# Designing a minibinder for a MutT/NUDIX-like protein

The target was a MutT/NUDIX-like protein: MTRVDHINDPNAPEPNSVVPSTTAFIEDGAGRIVLIQRSDNGDWAMPGGAHDFGETISQTAVREAKEETGLDIEITGLIGIYTDPGHLAEYSDGEVRQQFSLCFRAVPIGGEIQTSEESLKVQWFSEAETASVRINSSMRLRIKHGFQGLREPYIG

The starting binder: SEEEEEPFRVSKINDNGEPFLVVSFLLENGGYDEFDYLLDYFEDYDDPEELREFVKEILEAALEFVEFFGNPVEMDEEELEEFVDEVLEVLSQ

The two are predicted to dock like this:
Amino acid sequence: MTRVDHINDPNAPEPNSVVPSTTAFIEDGAGRIVLIQRSDNGDWAMPGGAHDFGETISQTAVREAKEETGLDIEITGLIGIYTDPGHLAEYSDGEVRQQFSLCFRAVPIGGEIQTSEESLKVQWFSEAETASVRINSSMRLRIKHGFQGLREPYIG
Amino acid sequence: SEEEEEPFRVSKINDNGEPFLVVSFLLENGGYDEFDYLLDYFEDYDDPEELREFVKEILEAALEFVEFFGNPVEMDEEELEEFVDEVLEVLSQ
Repeated sequence: MTRVDHINDPNAPEPNSVVPSTTAFIEDGAGRIVLIQRSDNGDWAMPGGAHDFGETISQTAVREAKEETGLDIEITGLIGIYTDPGHLAEYSDGEVRQQFSLCFRAVPIGGEIQTSEESLKVQWFSEAETASVRINSSMRLRIKHGFQGLREPYIG
Repeated sequence: SEEEEEPFRVSKINDNGEPFLVVSFLLENGGYDEFDYLLDYFEDYDDPEELREFVKEILEAALEFVEFFGNPVEMDEEELEEFVDEVLEVLSQ
């Protein structure tokens, strides 16, 4: 299954799906977060993924962090909700998914960093270090909000 | 038109109320590979020479990425310096 992202693209296909998804801002308390490098395109992102049947949305964030990074995490807050209709993910099966993503704040409570089928690398980054790697605009916005420490969650 | 394809492009955009610098590299297949940076990343450089060095580091890292994951049109040192100059010009606007 392949995926093409469309960001504010007037030629993008019409959306036909909305699937809640998560990202996790996993912080070490010393100004660093965990990012994964995606195996399909080399982009760096916070760990996360789509909501599955039978789990809560916070359980999605915990499950995806374990699968993608090897870390066990505890959710400590909500950074924001990101629902930009200009951000679409087109899948080869004909699904065109409009963005609906929750970004959680989290801390590691166990586990050891490991890569997965979906990740070339898993690393800790300071905010400054994130500037030097490829991260898309939506992910950069979420990372900025996480480091800012907004009093109220971002609501898109 | 094909004869007007630049080896790189630089612009600013607003995405969800946040300003971004967008830089892109021409690929051998005729498309561009784009990189987004928060404009905030460039605000802490009061010394123009320090800002220039940071911009060059950013563009070198991006070029290395495109060389590894894509197939960019070759860019020599003079073209890279021109790219840096254009980024600095856009940042000053």

All structures were predicted, and every effect on binding was computed from them rather than measured.

## The binder's strands

Let's begin with F20W/F35L. Binder Phe20, on strand 2, rested against target Ser137 and Arg140, and Phe35, on strand 3, against target Arg134. The predicted result was a large loss relative to the current lead, our starting design. No reliable binding pose emerged, so we couldn't tell which replacement mattered.

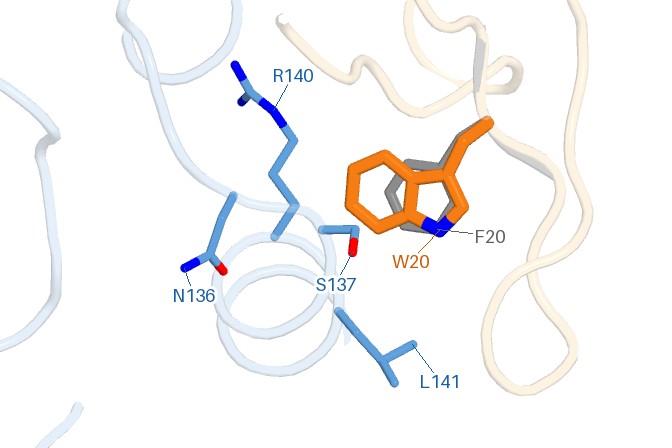
F20W overlaid on the earlier design's pose near target Ser137 and Arg140, with the old side chain gray, the new one orange and target residues blue. The close-ups each come from a single predicted structure, whose polar contacts are dashed; a bond that most other predictions lack is treated as absent in the text.

Next came L38G/I58F/F69H. Leu38, on strand 3, touched target Arg140 and Lys144; on helix 2, Ile58 met target Ala131, and Phe69 target Asn41 and Gly42. Per the model, binding moved sharply downward. Again the pose was uncertain, though glycine would plausibly cost both packing and strand stability.

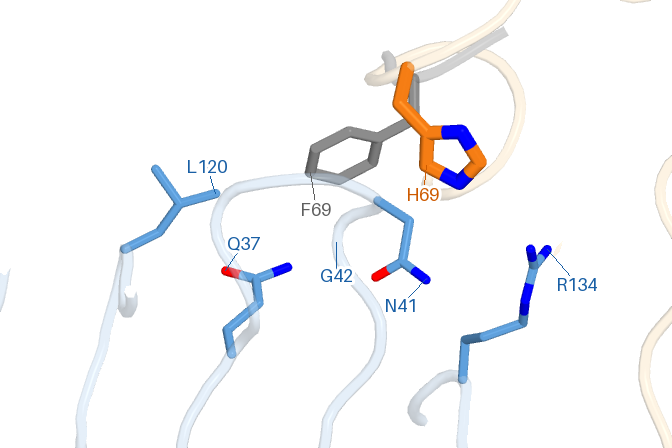
F69H overlaid on the earlier design's pose near target Asn41 and Gly42.

In E18R/F35W, strand 2 gave up Glu18, which touched target Leu141 and formed a salt bridge with Lys144, while Phe35 grew beside target Arg134. We expected much weaker binding than the lead's. The model found no convincing pose; facing a lysine with another positive charge was one possible cause.

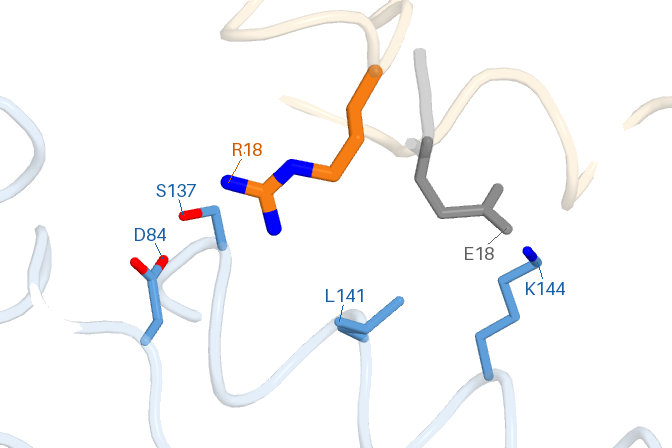
E18R near target Leu141 and Lys144.

E34Y/F35H changed two neighbours on strand 3: Glu34 grazed target Arg134, and Phe35 lay against it. The lead remained by far the better predicted binder. Both new side chains kept much the same contacts, which left the size of the loss unexplained.

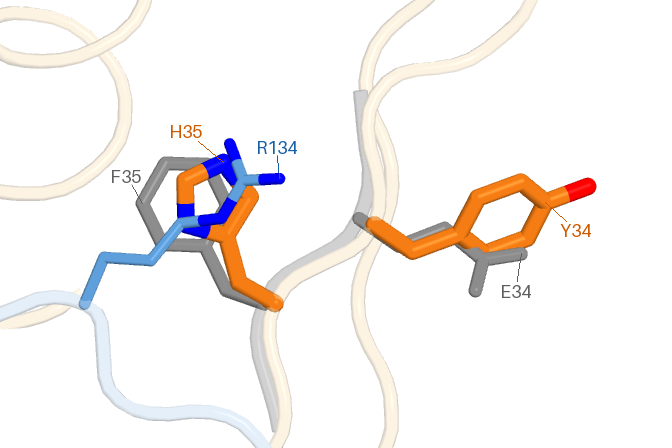
F35H and E34Y beside target Arg134.

## Strand 1 and helix 2

Now consider D15Y/V66L. Asp15, on strand 1, hydrogen-bonded to target Ser137 but sat near another negative charge, target Asp84. Val66, on helix 2, had no lasting target contact. Predicted binding was stronger, and this variant became the current lead. Tyr15 nestled against target Ile7, Ser137, Ser138 and Leu141 and hydrogen-bonded to His87. Trading repulsion for packing probably helped, although Leu66, still out of contact, could have contributed.

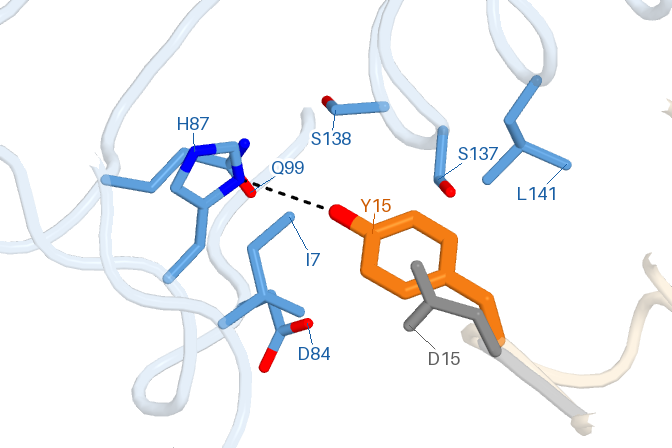
D15Y among target Ile7, Asp84, His87, Ser137, Ser138 and Leu141.

E18Q/A61M/F69D involved Glu18's salt bridge to target Lys144, Ala61's light touch on target Ser132 from helix 2, and Phe69's packing, now on target Gly42 and Leu120. The modelled result was a loss relative to the lead. Gln18 hydrogen-bonded to the lysine, Met61 pressed against the serine, and Asp69 lost touch with the target. The added packing apparently couldn't offset a missing charge pair and ring.

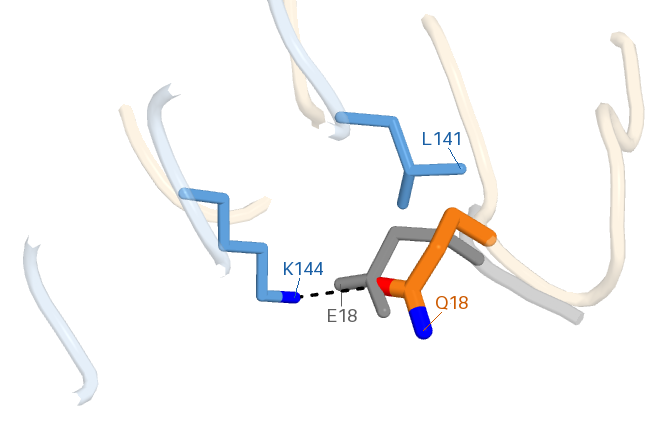
E18Q beside target Leu141 and Lys144.

F20W/F65N revisited Phe20, on target Ser137 and Arg140, along with Phe65 of helix 2, on target Gly42 and Arg134. Per the model, binding fell steeply. Trp20 also reached target Leu141, while Tyr15 lost that contact and others. Asn65 hydrogen-bonded to Arg134 but left Gly42. Crowding by tryptophan or the loss of a flat ring could have been responsible.

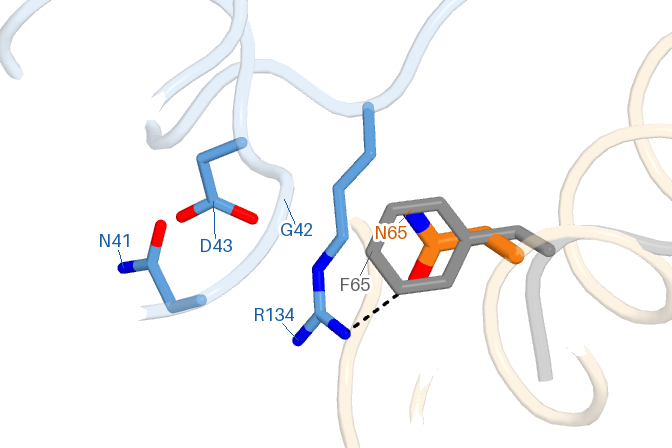
F65N near target Gly42 and Arg134.

Y15L/L38P/F65N altered Tyr15's broad contact around target Ser137, Leu38's hold on target Arg140 and Lys144, and Phe65's on target Gly42 and Arg134. We expected far weaker binding than the lead's. Leu15 kept only Ser137, Pro38 only Arg140, and Asn65 merely brushed the surface. Thinner packing at all three sites seemed the likely reason.

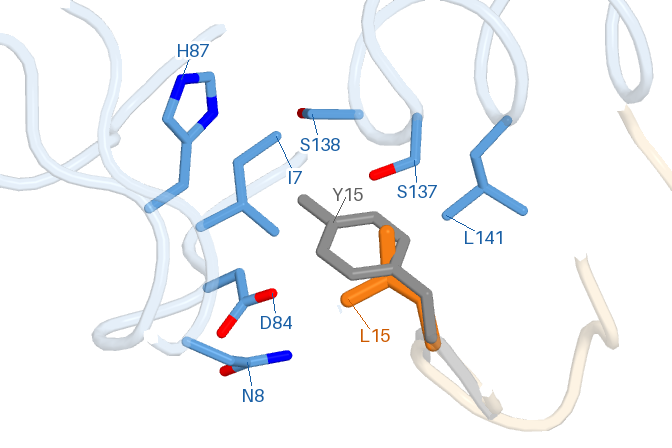
Y15L near target Ile7, His87, Ser137 and Leu141.

## The loops and strand 3

In N16Q/D36P/N71E, loop residue Asn16 had hydrogen-bonded to target Asp84. Asp36, on strand 3, had hydrogen-bonded to target Ser137 and, through its backbone, to Arg140. Asn71, in another loop, had no persistent target contact.

The variant was predicted to outperform the lead and took its place, with D15Y/V66L carried along. Gln16 touched target Asp84 and Leu141 and hydrogen-bonded to Tyr154. Pro36 lay against target Asn136 and Ser137 and kept the backbone bond, as a proline can through its carbonyl. Glu71 stayed clear, and Tyr15 switched its hydrogen bond from target His87 to Asp84. Longer reach and a stiffer backbone may both have helped.

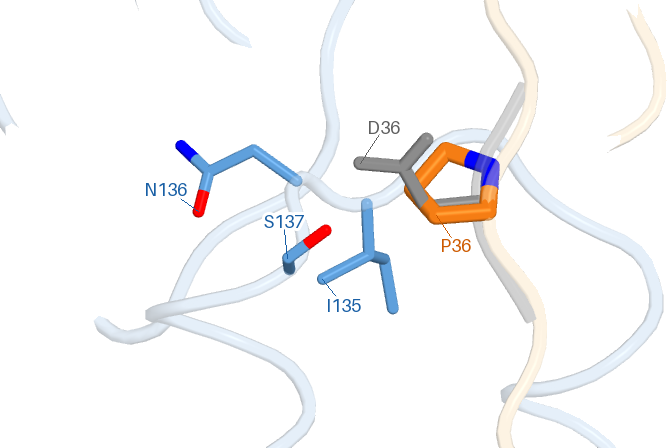
D36P beside target Asn136 and Ser137.

L38Q/Y41D replaced Leu38, on target Arg140 and Lys144, and Tyr41 of helix 1, which rested on target Ala131 and Arg140 and hydrogen-bonded to that arginine. Predicted binding was weaker. Gln38 bonded to the arginine's backbone, but Asp41 reached only the alanine. This suggested that covering the long arginine and lysine side chains mattered more than offering polar partners.

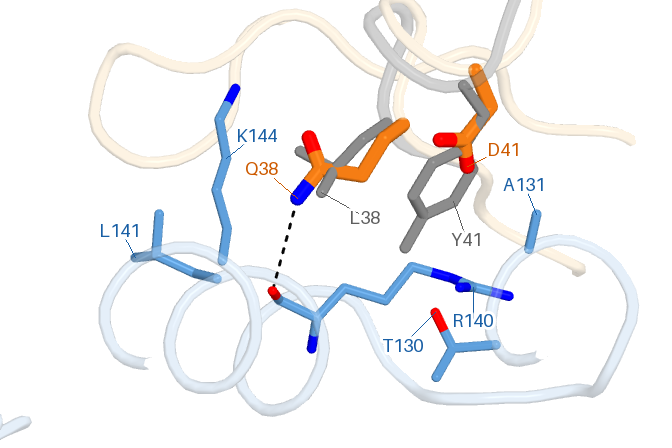
L38Q and Y41D near target Ala131, Arg140 and Lys144.

## Around target Arg134 and Gly42

For E34W/F65Q, recall that Phe65 covered target Gly42 and Arg134; Glu34 now made a backbone hydrogen bond to that arginine. The computed result was a large loss. Trp34 touched target Ile7 but lost the bond. Gln65 touched the arginine and bonded to its backbone, yet abandoned Gly42. Glycine leaves its backbone exposed, which probably suited a flat ring better.

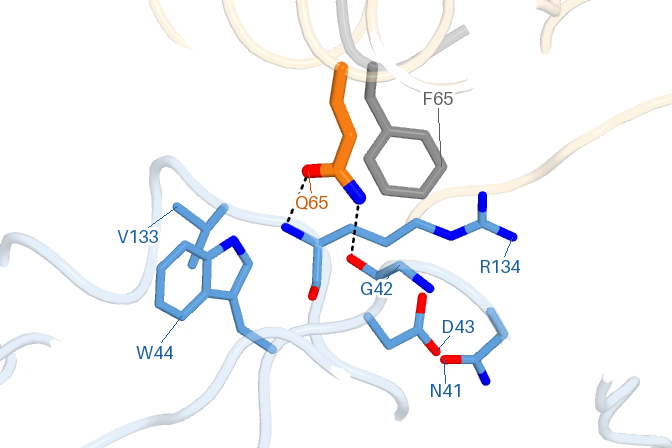
F65Q near target Gly42 and Arg134.

F20H/F69T removed two phenylalanines: Phe20, on target Ser137 and Arg140, and Phe69, now on target Gln37, Gly42 and Leu120. Per the model, binding moved downward. His20 kept only the serine, and Thr69 scarcely reached target Asn41. Both smaller, more polar residues seemed to cover too little surface.

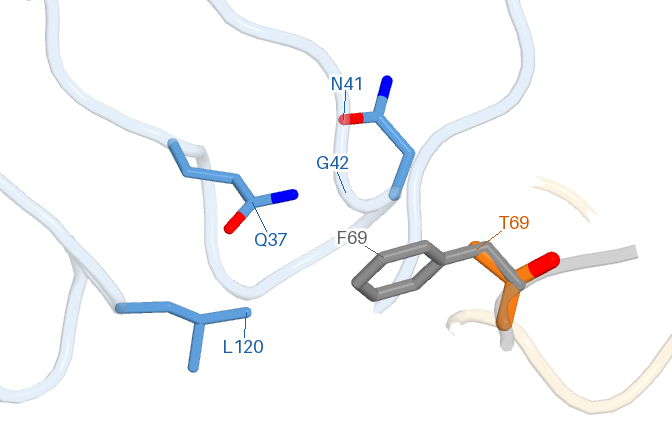
F69T near target Gln37, Asn41, Gly42 and Leu120.

In Y37I/F65H/M75I, Tyr37 of strand 3 had skimmed target Ala131 and Arg140, Phe65 had covered target Gly42 and Arg134, and loop residue Met75 had no steady contact. We expected weaker binding than the lead's. The isoleucines changed little in their own contacts. His65 kept both partners and bonded to target Asn41's backbone, but Tyr41 let go of target Arg140, perhaps explaining the loss. The drop was milder than with asparagine or glutamine at 65, though the accompanying replacements differed.

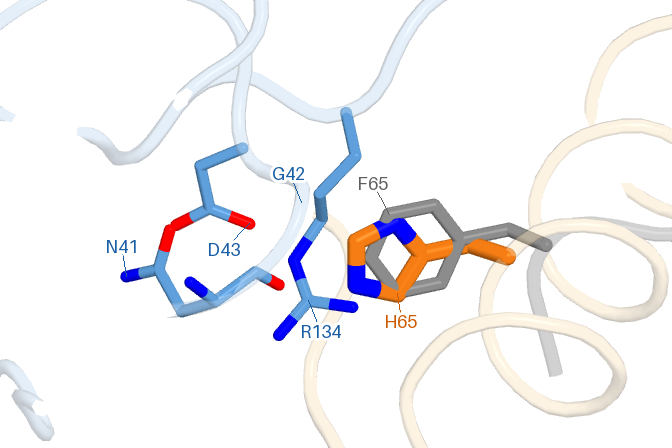
F65H near target Asn41, Gly42 and Arg134.

## Along strand 3

D33E/F35Y/L38F enlarged three residues: Asp33, salt-bridged to target Arg134; Phe35, resting on it; and Leu38, on target Arg140 and Lys144. The lead was predicted to be much the better binder. All those contacts survived, and Glu33 added packing on Arg134, while binder Phe54 lost its contact with target Ala131. The contacts didn't account for so large a drop.

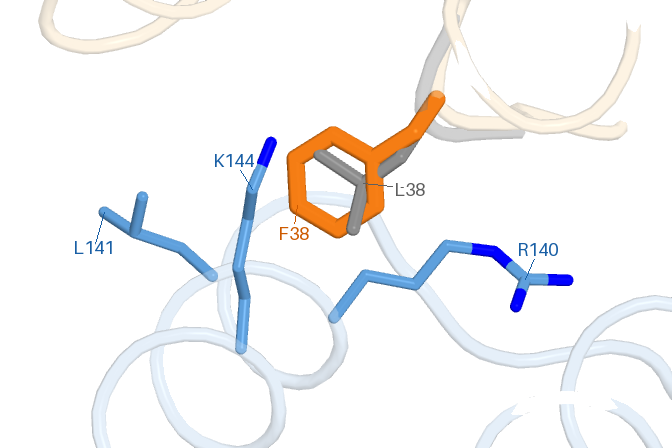
L38F beside target Arg140 and Lys144.

G31K/E34D changed Gly31, which had no stable target contact, and Glu34, with its backbone bond to target Arg134. Predicted binding was about the same, and the lead stayed. Lys31 made no lasting contact and Asp34 only grazed the arginine, suggesting that this bond was dispensable.

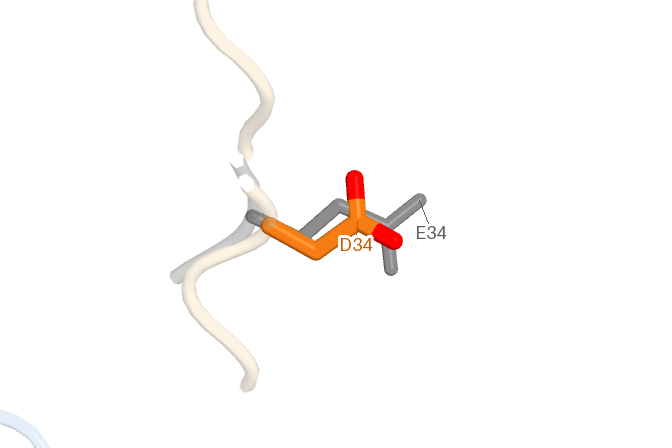
Close-up of E34D, with no target residue near enough to be drawn.

## What the target wants

The best design, predicted to bind better than the start and modelled with a confident interface, carried D15Y/N16Q/D36P/V66L/N71E: SEEEEEPFRVSKINYQGEPFLVVSFLLENGGYDEFPYLLDYFEDYDDPEELREFVKEILEAALEFLEFFGEPVEMDEEELEEFVDEVLEVLSQ

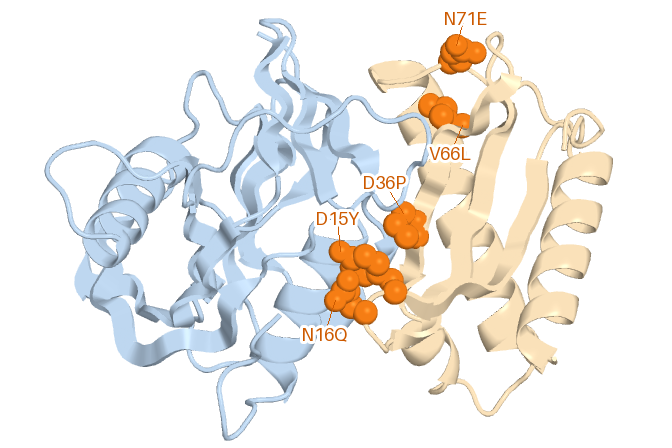
The final complex, with the target pale blue, the binder pale orange and side chains that differ from the start as orange spheres.

So what did the predictions favor? Around target Asp84 and Ser137, they favored tyrosine at binder position 15, glutamine at 16 and proline at 36. Target Arg134 and Lys144 were met by acidic Asp33, Glu18 and Asp40. Just as prominent was packing: Phe20, Leu38 and Tyr41 on target Arg140, Phe35 and Phe65 on target Arg134, and Phe65 and Phe69 over target Gly42.

The predictions argued against an acid at 15, against neutralizing or reversing the charge at 18, and against trading those packing residues for small or polar ones, even when a hydrogen bond appeared. Bigger side chains at 20, 35 and 38 fared poorly too. Because replacements always came together, these are preferences inferred from combinations, and no single replacement was isolated.